Target, a DUF4360 domain-containing protein from Nannocystis: MLSIHTFLKAQAALLGLLASLGAPDREGDEPFDAGDSGAEPELESEPLEAKPPKGFAIESVTVGGSGCPNDSDVTVEKKRFRAVYHTMVLKNPQGPALQSTHCVVSLSLRIPEGWQFAPAEVGIRTSADLADRITARVTSKYFFAGDPLSVTLKREFRGKYDDEEVHFEKIPEDSLVWSPCGEPTIFAFNASLQLNATKNEDGNGEVRVKAQRISRWRWRKC

Starting minibinder: DVAEPYIQLSANEKSVDDIVQRGRDFLKEQGIENASLELLSAEPTDDPGIVKFTARLVFDPDGDTDAPEDLFDFLTRESLASQLQ

The predicted pose of the binder on its target:
């Protein structure tokens, strides 16, 4: 009896790939739901990643930035590590031809002794509506205060362009950025926008960050 | 056309002037010579010893268009680190 189990798995993976190409499931199955008042069915059907160890807490949230000057400018869902942005937008020609703004959401974390936390998959929902020769850039960063390492995502948009995107990035295991071992820390979501209309100053341009989150995370003993 | 984005961050109140000066030094070290950073205000927060400050970046957009993003990141990190005390 041959047990060429490994050999047959490689062939089955190729067939599974072809089937996947032809079957769109729901495009927004992940889960930057812009959130209306009545429903977050995708959020409720989404399992939390690993359960936090005993003693973990999110003790406070702060919001700041020229793109979110008031606390009400961001809705923060602490349990989901999710931020919904209400004012993170740049518009042309309603402002200077080159515009930039930023927003920081900070979570004060209590990390139990002997444990570390790391984001493992991050995501961002953006929209851009750009006339020809107008460009936009969206940068998001995730990091712990005092640590120079971060997870960074950049997306650039070039006019003519009009769409909304949800982008998720899985962080390779060897690239995870871990919290300090068993110490209180501050975890930050940092988003910034640029709108560059210097080559078409009269053209319409808009770029927006709608939401940002950690969609998967890890806990480990240290 | 001059771009004037502003920065708004929370920091240890005793560190704000140093953080803003380190922001100016950062711009110089990056070779961004036609830029200025000005502290506009610092307001108390509910956390004792933590203020929310506002600063304005003025820079020449014909220069390095990455300057606002790089400065946002730098000042955010310095501001959050100042709160770990």
């Amino acid at each position: 009896m041959l047990s060429i189990h490994t050999f047959l798995k490689a062939q089955a993976a190729l067939l599974g790939l072809l089937a996947s190409l032809g079957a769109p499931d729901r495009e927004g199955d992940e889960p930057f739901d812009a959130g209306d008042s009545g429903a977050e069915p995708e959020l409720e059907s989404e399992p939390l990643e690993a359960k936090p160890p005993k003693g973990f807490a999110i003790e406070s949230v702060t919001v700041g930035g020229s793109g979110c000057p008031n606390d009400s400018d961001v809705t923060v869902e602490k349990k989901r590590f999710r931020a919904v942005y209400h004012t993170m937008v740049l518009k042309n020609p309603q402002g200077p031809a080159l515009q930039s703004t930023h927003c920081v959401v900070s979570l004060s974390l209590r990390i139990p002794e002997g444990w570390q936390f790391a984001p493992a998959e991050v995501g961002i929902r953006t929209s851009a509506d750009l006339a020809d020769r107008i460009t936009a850039r969206v940068t998001s960063k995730y990091f712990f205060a005092g640590d120079p390492l971060s997870v960074t995502l950049k997306r650039e948009f070039r006019g003519k362009y009009d769409d909304e995107e949800v982008h998720f990035e899985k962080i390779p295991e060897d690239s995870l950025v871990w919290s300090p071992c068993g110490e209180p820390t501050i975890f930050a979501f940092n988003a910034s926008l640029q709108l560059n209309a210097t080559k078409n100053e009269d053209g319409n341009g808009e770029v927006r960050v709608k939401a940002q989150r950690i969609s998967r995370w890890r806990w480990r003993k240290c | 056309d001059v771009a004037e984005p502003y920065i708004q961050l929370s920091a240890n109140e005793k560190s704000v002037d140093d953080i803003v000066q380190r922001g100016r030094d950062f711009l110089k070290e990056q070779g961004i010579e036609n830029a200025s950073l000005e502290l506009l205000s610092a307001e108390p927060t509910d956390d004792p010893g933590i203020v929310k400050f506002t600063a304005r970046l003025v820079f020449d957009p014909d220069g390095d268009t990455d300057a606002p993003e790089d400065l946002f990141d730098f000042l955010t990190r310095e501001s959050l680190a100042s709160q770990l005390q």

All structures and outcomes described here are model predictions, not experimental measurements.

## Variant 1

Y6E and S10Y alter binder strand 1, where Y6 lies against target S66 and S10 has no stable partner. L80A shortens a helix 2 leucine that meets target F143 and A145. The variant is a poorer predicted binder than the start, which remains the incumbent. Y10 reaches target T62, but E6 only grazes S66 and A80 loses F143. Reduced packing may explain the decline.

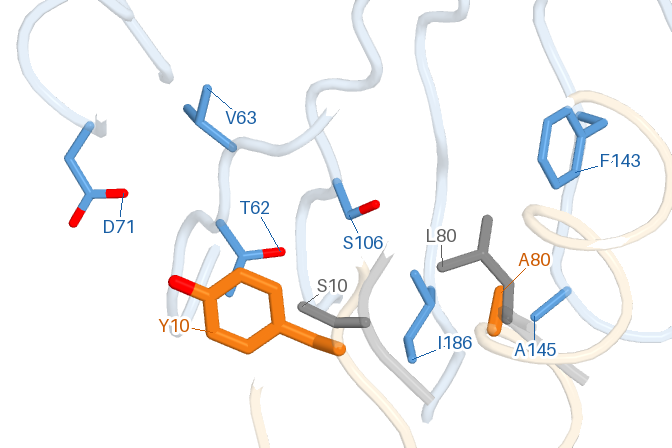
L80A and S10Y near target T62, F143 and A145, with old side chains gray, new ones orange and target residues blue. Dashes in these pictures mark polar contacts in a single prediction; the text follows the consensus of the predictions, so the two can differ.

## Variant 2

Q8I and L9F change strand 1, where Q8 pairs with the backbone of target G65 and both residues touch target H102. E69Q neutralizes a helix 2 glutamate that salt-bridges to target R137. Predicted affinity falls sharply, and the model cannot place the binder reliably. Lost charge pairing or crowding near H102 could be responsible.

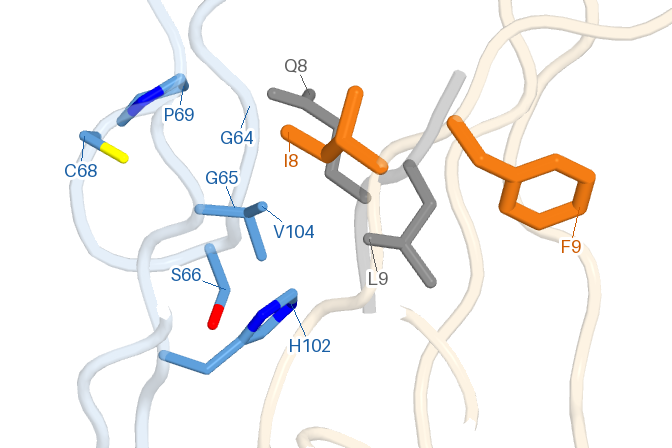
Q8I and L9F, superimposed on the incumbent's pose near target G65, P69 and H102.

## Variant 3

L9F, beside target H102, now accompanies R77K and L80P in helix 2. Binder R77 hydrogen-bonds to target S150 and the backbone of D147 and P148; both R77 and L80 rest against target F143. The combination is predicted to be severely damaging, with no dependable pose. Proline probably distorts the helix, and lysine may not reproduce arginine's hydrogen bonds, but neither effect is isolated.

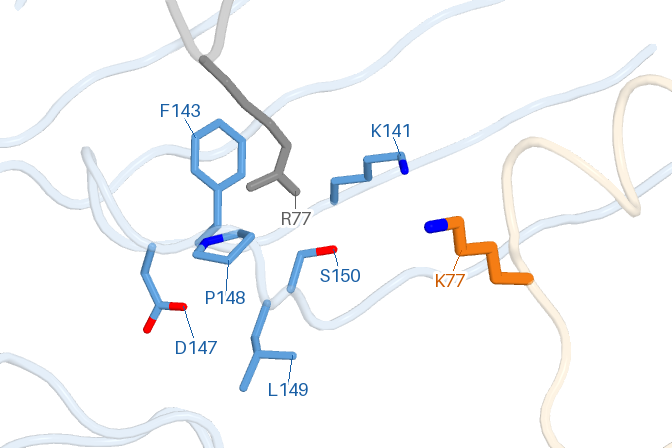
R77K, superimposed on the incumbent's pose near target F143, D147, P148 and S150.

## Variant 4

P61D replaces a binder loop proline that sits against target L98. By the model, this variant is less likely to bind. D61 finds no lasting partner, while binder F59 and P68 lose target L98 and S100, respectively. Proline likely supplies both a nonpolar surface and a loop shape that positions nearby residues.

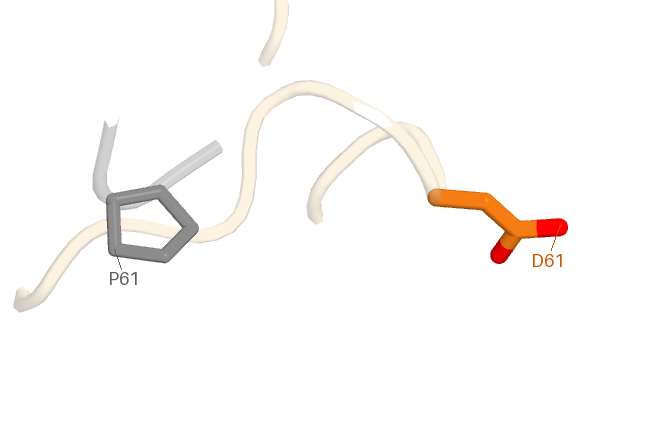
P61D, with the incumbent superimposed on the new pose and no target residue close enough to show.

## Variant 5

F59H changes a strand 3 contact with target L98. In helix 2, D73E lengthens the salt-bridge partner of target K141, and A81L enlarges a residue grazing target A145 and G146. Predicted affinity falls. E73 keeps the bridge and L81 remains peripheral, but H59 loses L98, suggesting that the more polar ring suits this leucine less well.

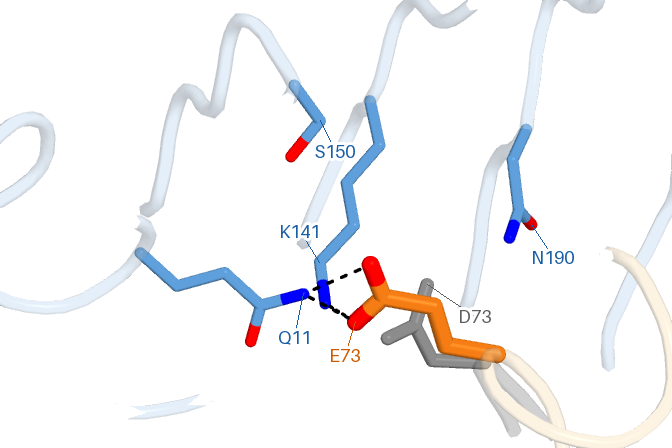
D73E near target K141, S150 and N190.

## Variant 6

P5N replaces a strand 1 proline resting on target S100. The result is a better predicted binder and becomes the incumbent. N5 hydrogen-bonds to the S100 backbone, and binder F72 exchanges target T101 for V104. The gain plausibly comes from the amide, which offers a hydrogen bond that proline's ring cannot.

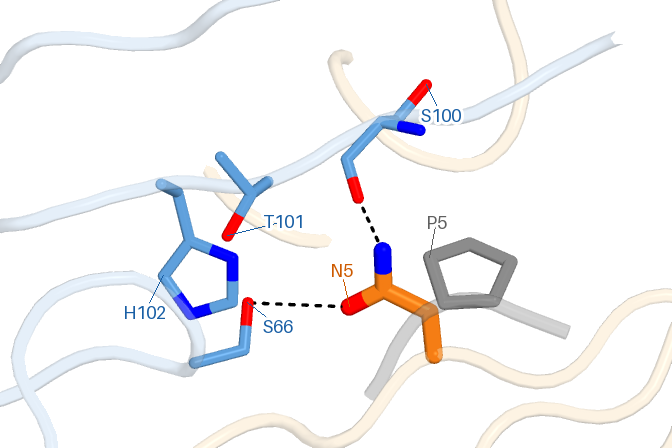
P5N near target S100, T101 and H102.

## Variant 7

L80A alone trims the helix 2 contact with target F143 and A145. It is predicted to be damaging. A80 retains only A145, and binder L84 loses target I186. Although binder T76 now reaches F143, this hydrophobic patch appears to need leucine's bulk.

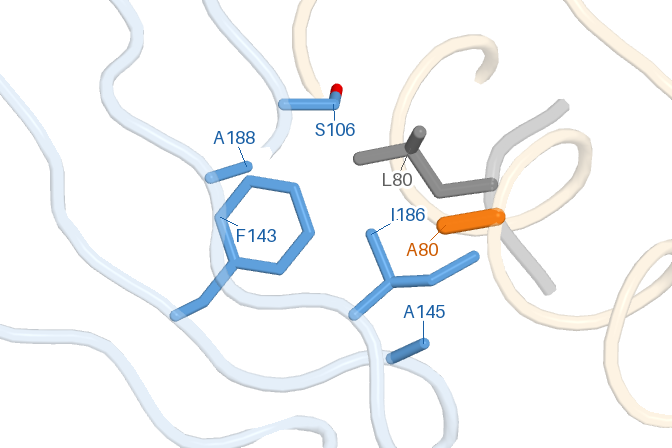
L80A near target F143, A145 and I186.

## Variant 8

T65P changes a binder loop residue that touches target L98 and hydrogen-bonds through its backbone to target Q194. Predicted affinity is essentially unchanged, and the incumbent stays. P65 preserves both interactions, suggesting that threonine's hydroxyl is dispensable.

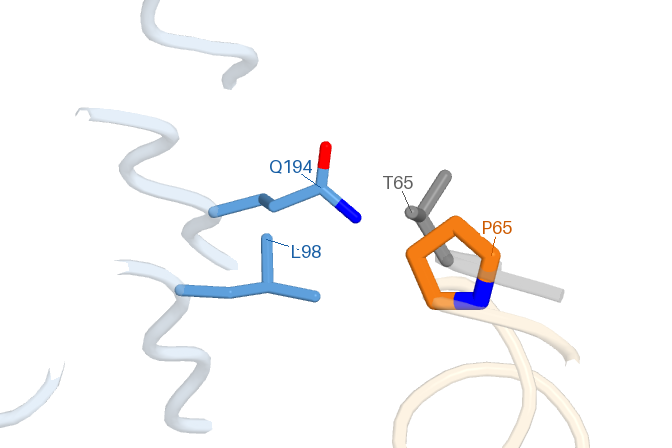
T65P beside target L98 and Q194.

## Variant 9

D66E, E69S and L80H all lie in helix 2. D66 and E69 pair with target R137, E69 also hydrogen-bonds to target T139, and L80 meets target F143 and A145. The variant is a much poorer predicted binder, and its pose shifts. E66 bridges target R137 and K154, S69 trades its partners for target S192, and H80 hydrogen-bonds to target S106 but leaves F143. The new polar contacts apparently cannot replace the lost charge pairing and hydrophobic packing.

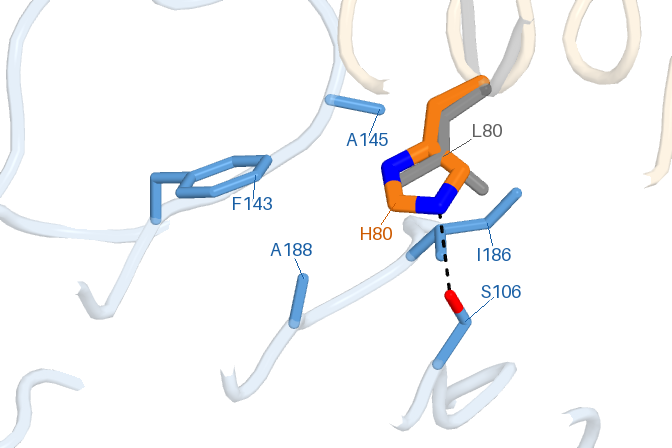
L80H near target S106, F143 and I186, with the incumbent superimposed on the new pose.

## Variant 10

F72Y, R77H and A81V also alter helix 2. F72 lies on target H102, V104 and N190, R77 hydrogen-bonds to the target's D147–S150 loop, and A81 skims target A145. The model rates this variant less likely to bind. In a shifted pose, Y72 keeps only H102, and H77 bonds to D147 but no longer to P148 or S150. H77 and V81 also reach the target's N-terminal region. The thinner hydrogen-bond network may contribute to the loss.

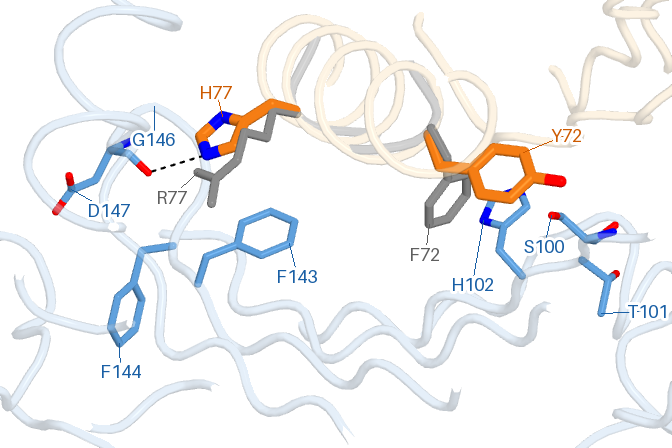
R77H and F72Y near target H102, F143 and D147, with the incumbent superimposed on the new pose.

## Variant 11

D73L replaces the helix 2 aspartate paired with target K141. Predicted affinity falls. L73 touches target K141 and F143, but this nonpolar contact seems to be worth less than the salt bridge.

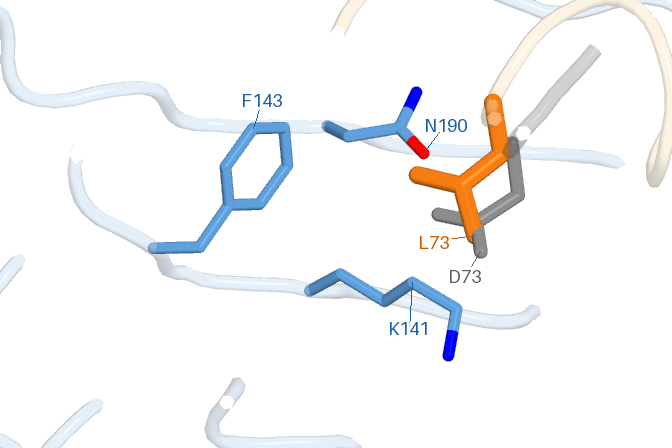
D73L near target K141, F143 and N190.

## Variant 12

I7F and Q8I change strand 1, where I7 touches target H102 and Q8 meets target G65 and P69. D47L replaces a binder loop residue with no stable partner. The set is predicted to be advantageous and joins P5N in the incumbent. Binder F7 and I8 keep the same partners, including the backbone pairing with G65, while L47 brushes target S60 and T62. These contacts do not explain the gain, though isoleucine's preference for strands may help.

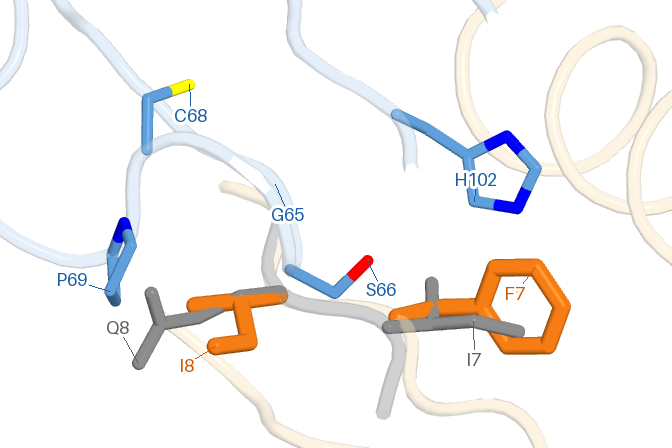
Q8I and I7F near target G65, P69 and H102.

## Variant 13

E69Q, F72R and F74Q modify helix 2. E69 engages target R137 and T139, F72 covers the target surface around H102 and V104, and F74 makes no persistent target contact. The variant is far less likely to bind, by the model, and has no reliable pose. Removing an acid while adding arginine may be unfavorable near target R137 and K141. E69Q also features in variant 2, which casts suspicion on it without isolating it.

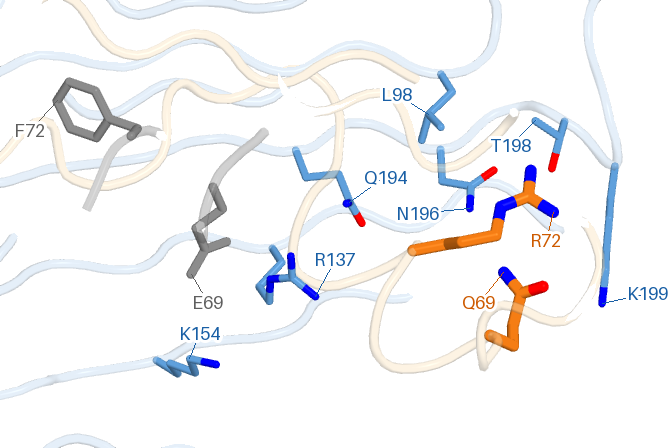
F72R and E69Q, superimposed on the incumbent's pose, with target R137, K154 and Q194.

## Variant 14

T65P returns in the loop beside target L98 and Q194, together with F72G and T76A in helix 2. F72 contacts target H102, C103, V104 and N190, and T76 also touches V104. Predicted affinity rises, and all three replacements are carried forward. G72 and A76 scarcely reach the target, while P65 keeps the Q194 bond. Binder I8 gains a backbone hydrogen bond to target H102, binder L9 settles against H102, and binder F59 against L98. Smaller helix residues may let the strands seat more closely. T65P was neutral alone, which points toward the other two without separating them.

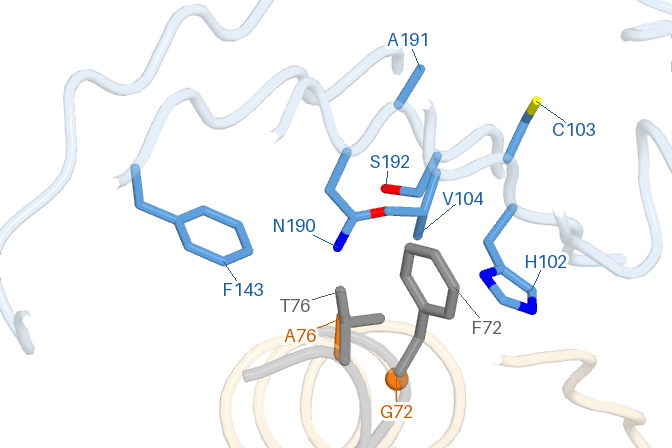
F72G and T76A near target H102, V104 and N190.

## Variant 15

Y6E and I8P alter strand 1, and G72P alters helix 2. Y6 touches target F7 and S66, the I8 backbone hydrogen-bonds to target G65 and H102, and G72 grazes target N190. Predicted affinity falls steeply, leaving no trustworthy pose. Proline lacks a backbone amide hydrogen, so it could disrupt both the strand pairing and the helix; losing the tyrosine ring may add to the cost.

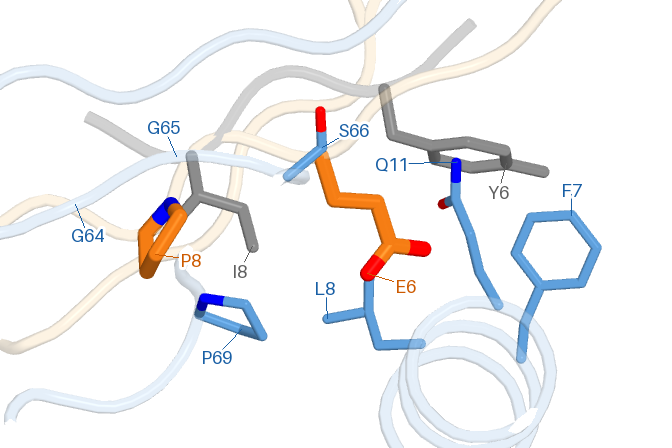
I8P and Y6E, superimposed on the incumbent's pose near target F7, G65 and S66.

## Variant 16

S41R replaces a strand 2 serine with no regular target contact. It is predicted to be tolerated, with no clear gain, and is not retained. R41 also finds no partner, which probably explains the neutral result.

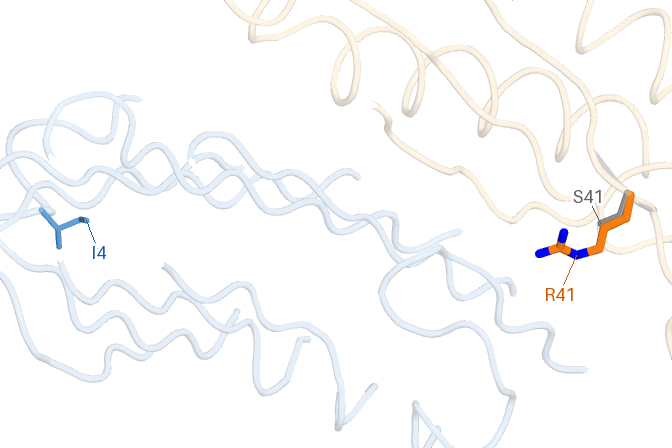
S41R with target I4.

## Final design

The best design is variant 14, which carries P5N, I7F, Q8I, D47L, T65P, F72G and T76A. It is a far better predicted binder than the start, with a confidently modelled interface.

Final sequence: DVAENYFILSANEKSVDDIVQRGRDFLKEQGIENASLELLSAEPTDLPGIVKFTARLVFDPDGDPDAPEDLGDFLARESLASQLQ

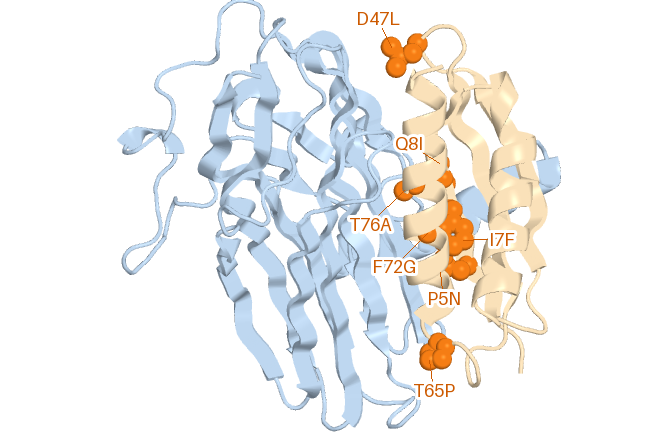
The final complex, with the target pale blue, the binder pale orange and side chains that differ from the start as orange spheres.

The predictions favor a binder whose strand 1 pairs with the backbone of target G65 and packs against target H102. Asparagine is preferred to proline at binder position 5, followed in the best design by aromatic or aliphatic residues at 6 to 9. Near target L98, the model favors keeping binder F59 and P61.

On helix 2, the favored pattern is acids at 66, 69 and 73 facing target R137 and K141, arginine at 77 for the target's D147–S150 loop, and leucines at 80 and 84 on the patch formed by target F143, A145 and I186. Small residues at 72 and 76 are favored in combination, despite touching the target less. The predictions argue against removing those acids, shrinking L80 or making it polar, and, on evidence from combined replacements only, substituting R77 or introducing proline into the pairing strand or the body of helix 2.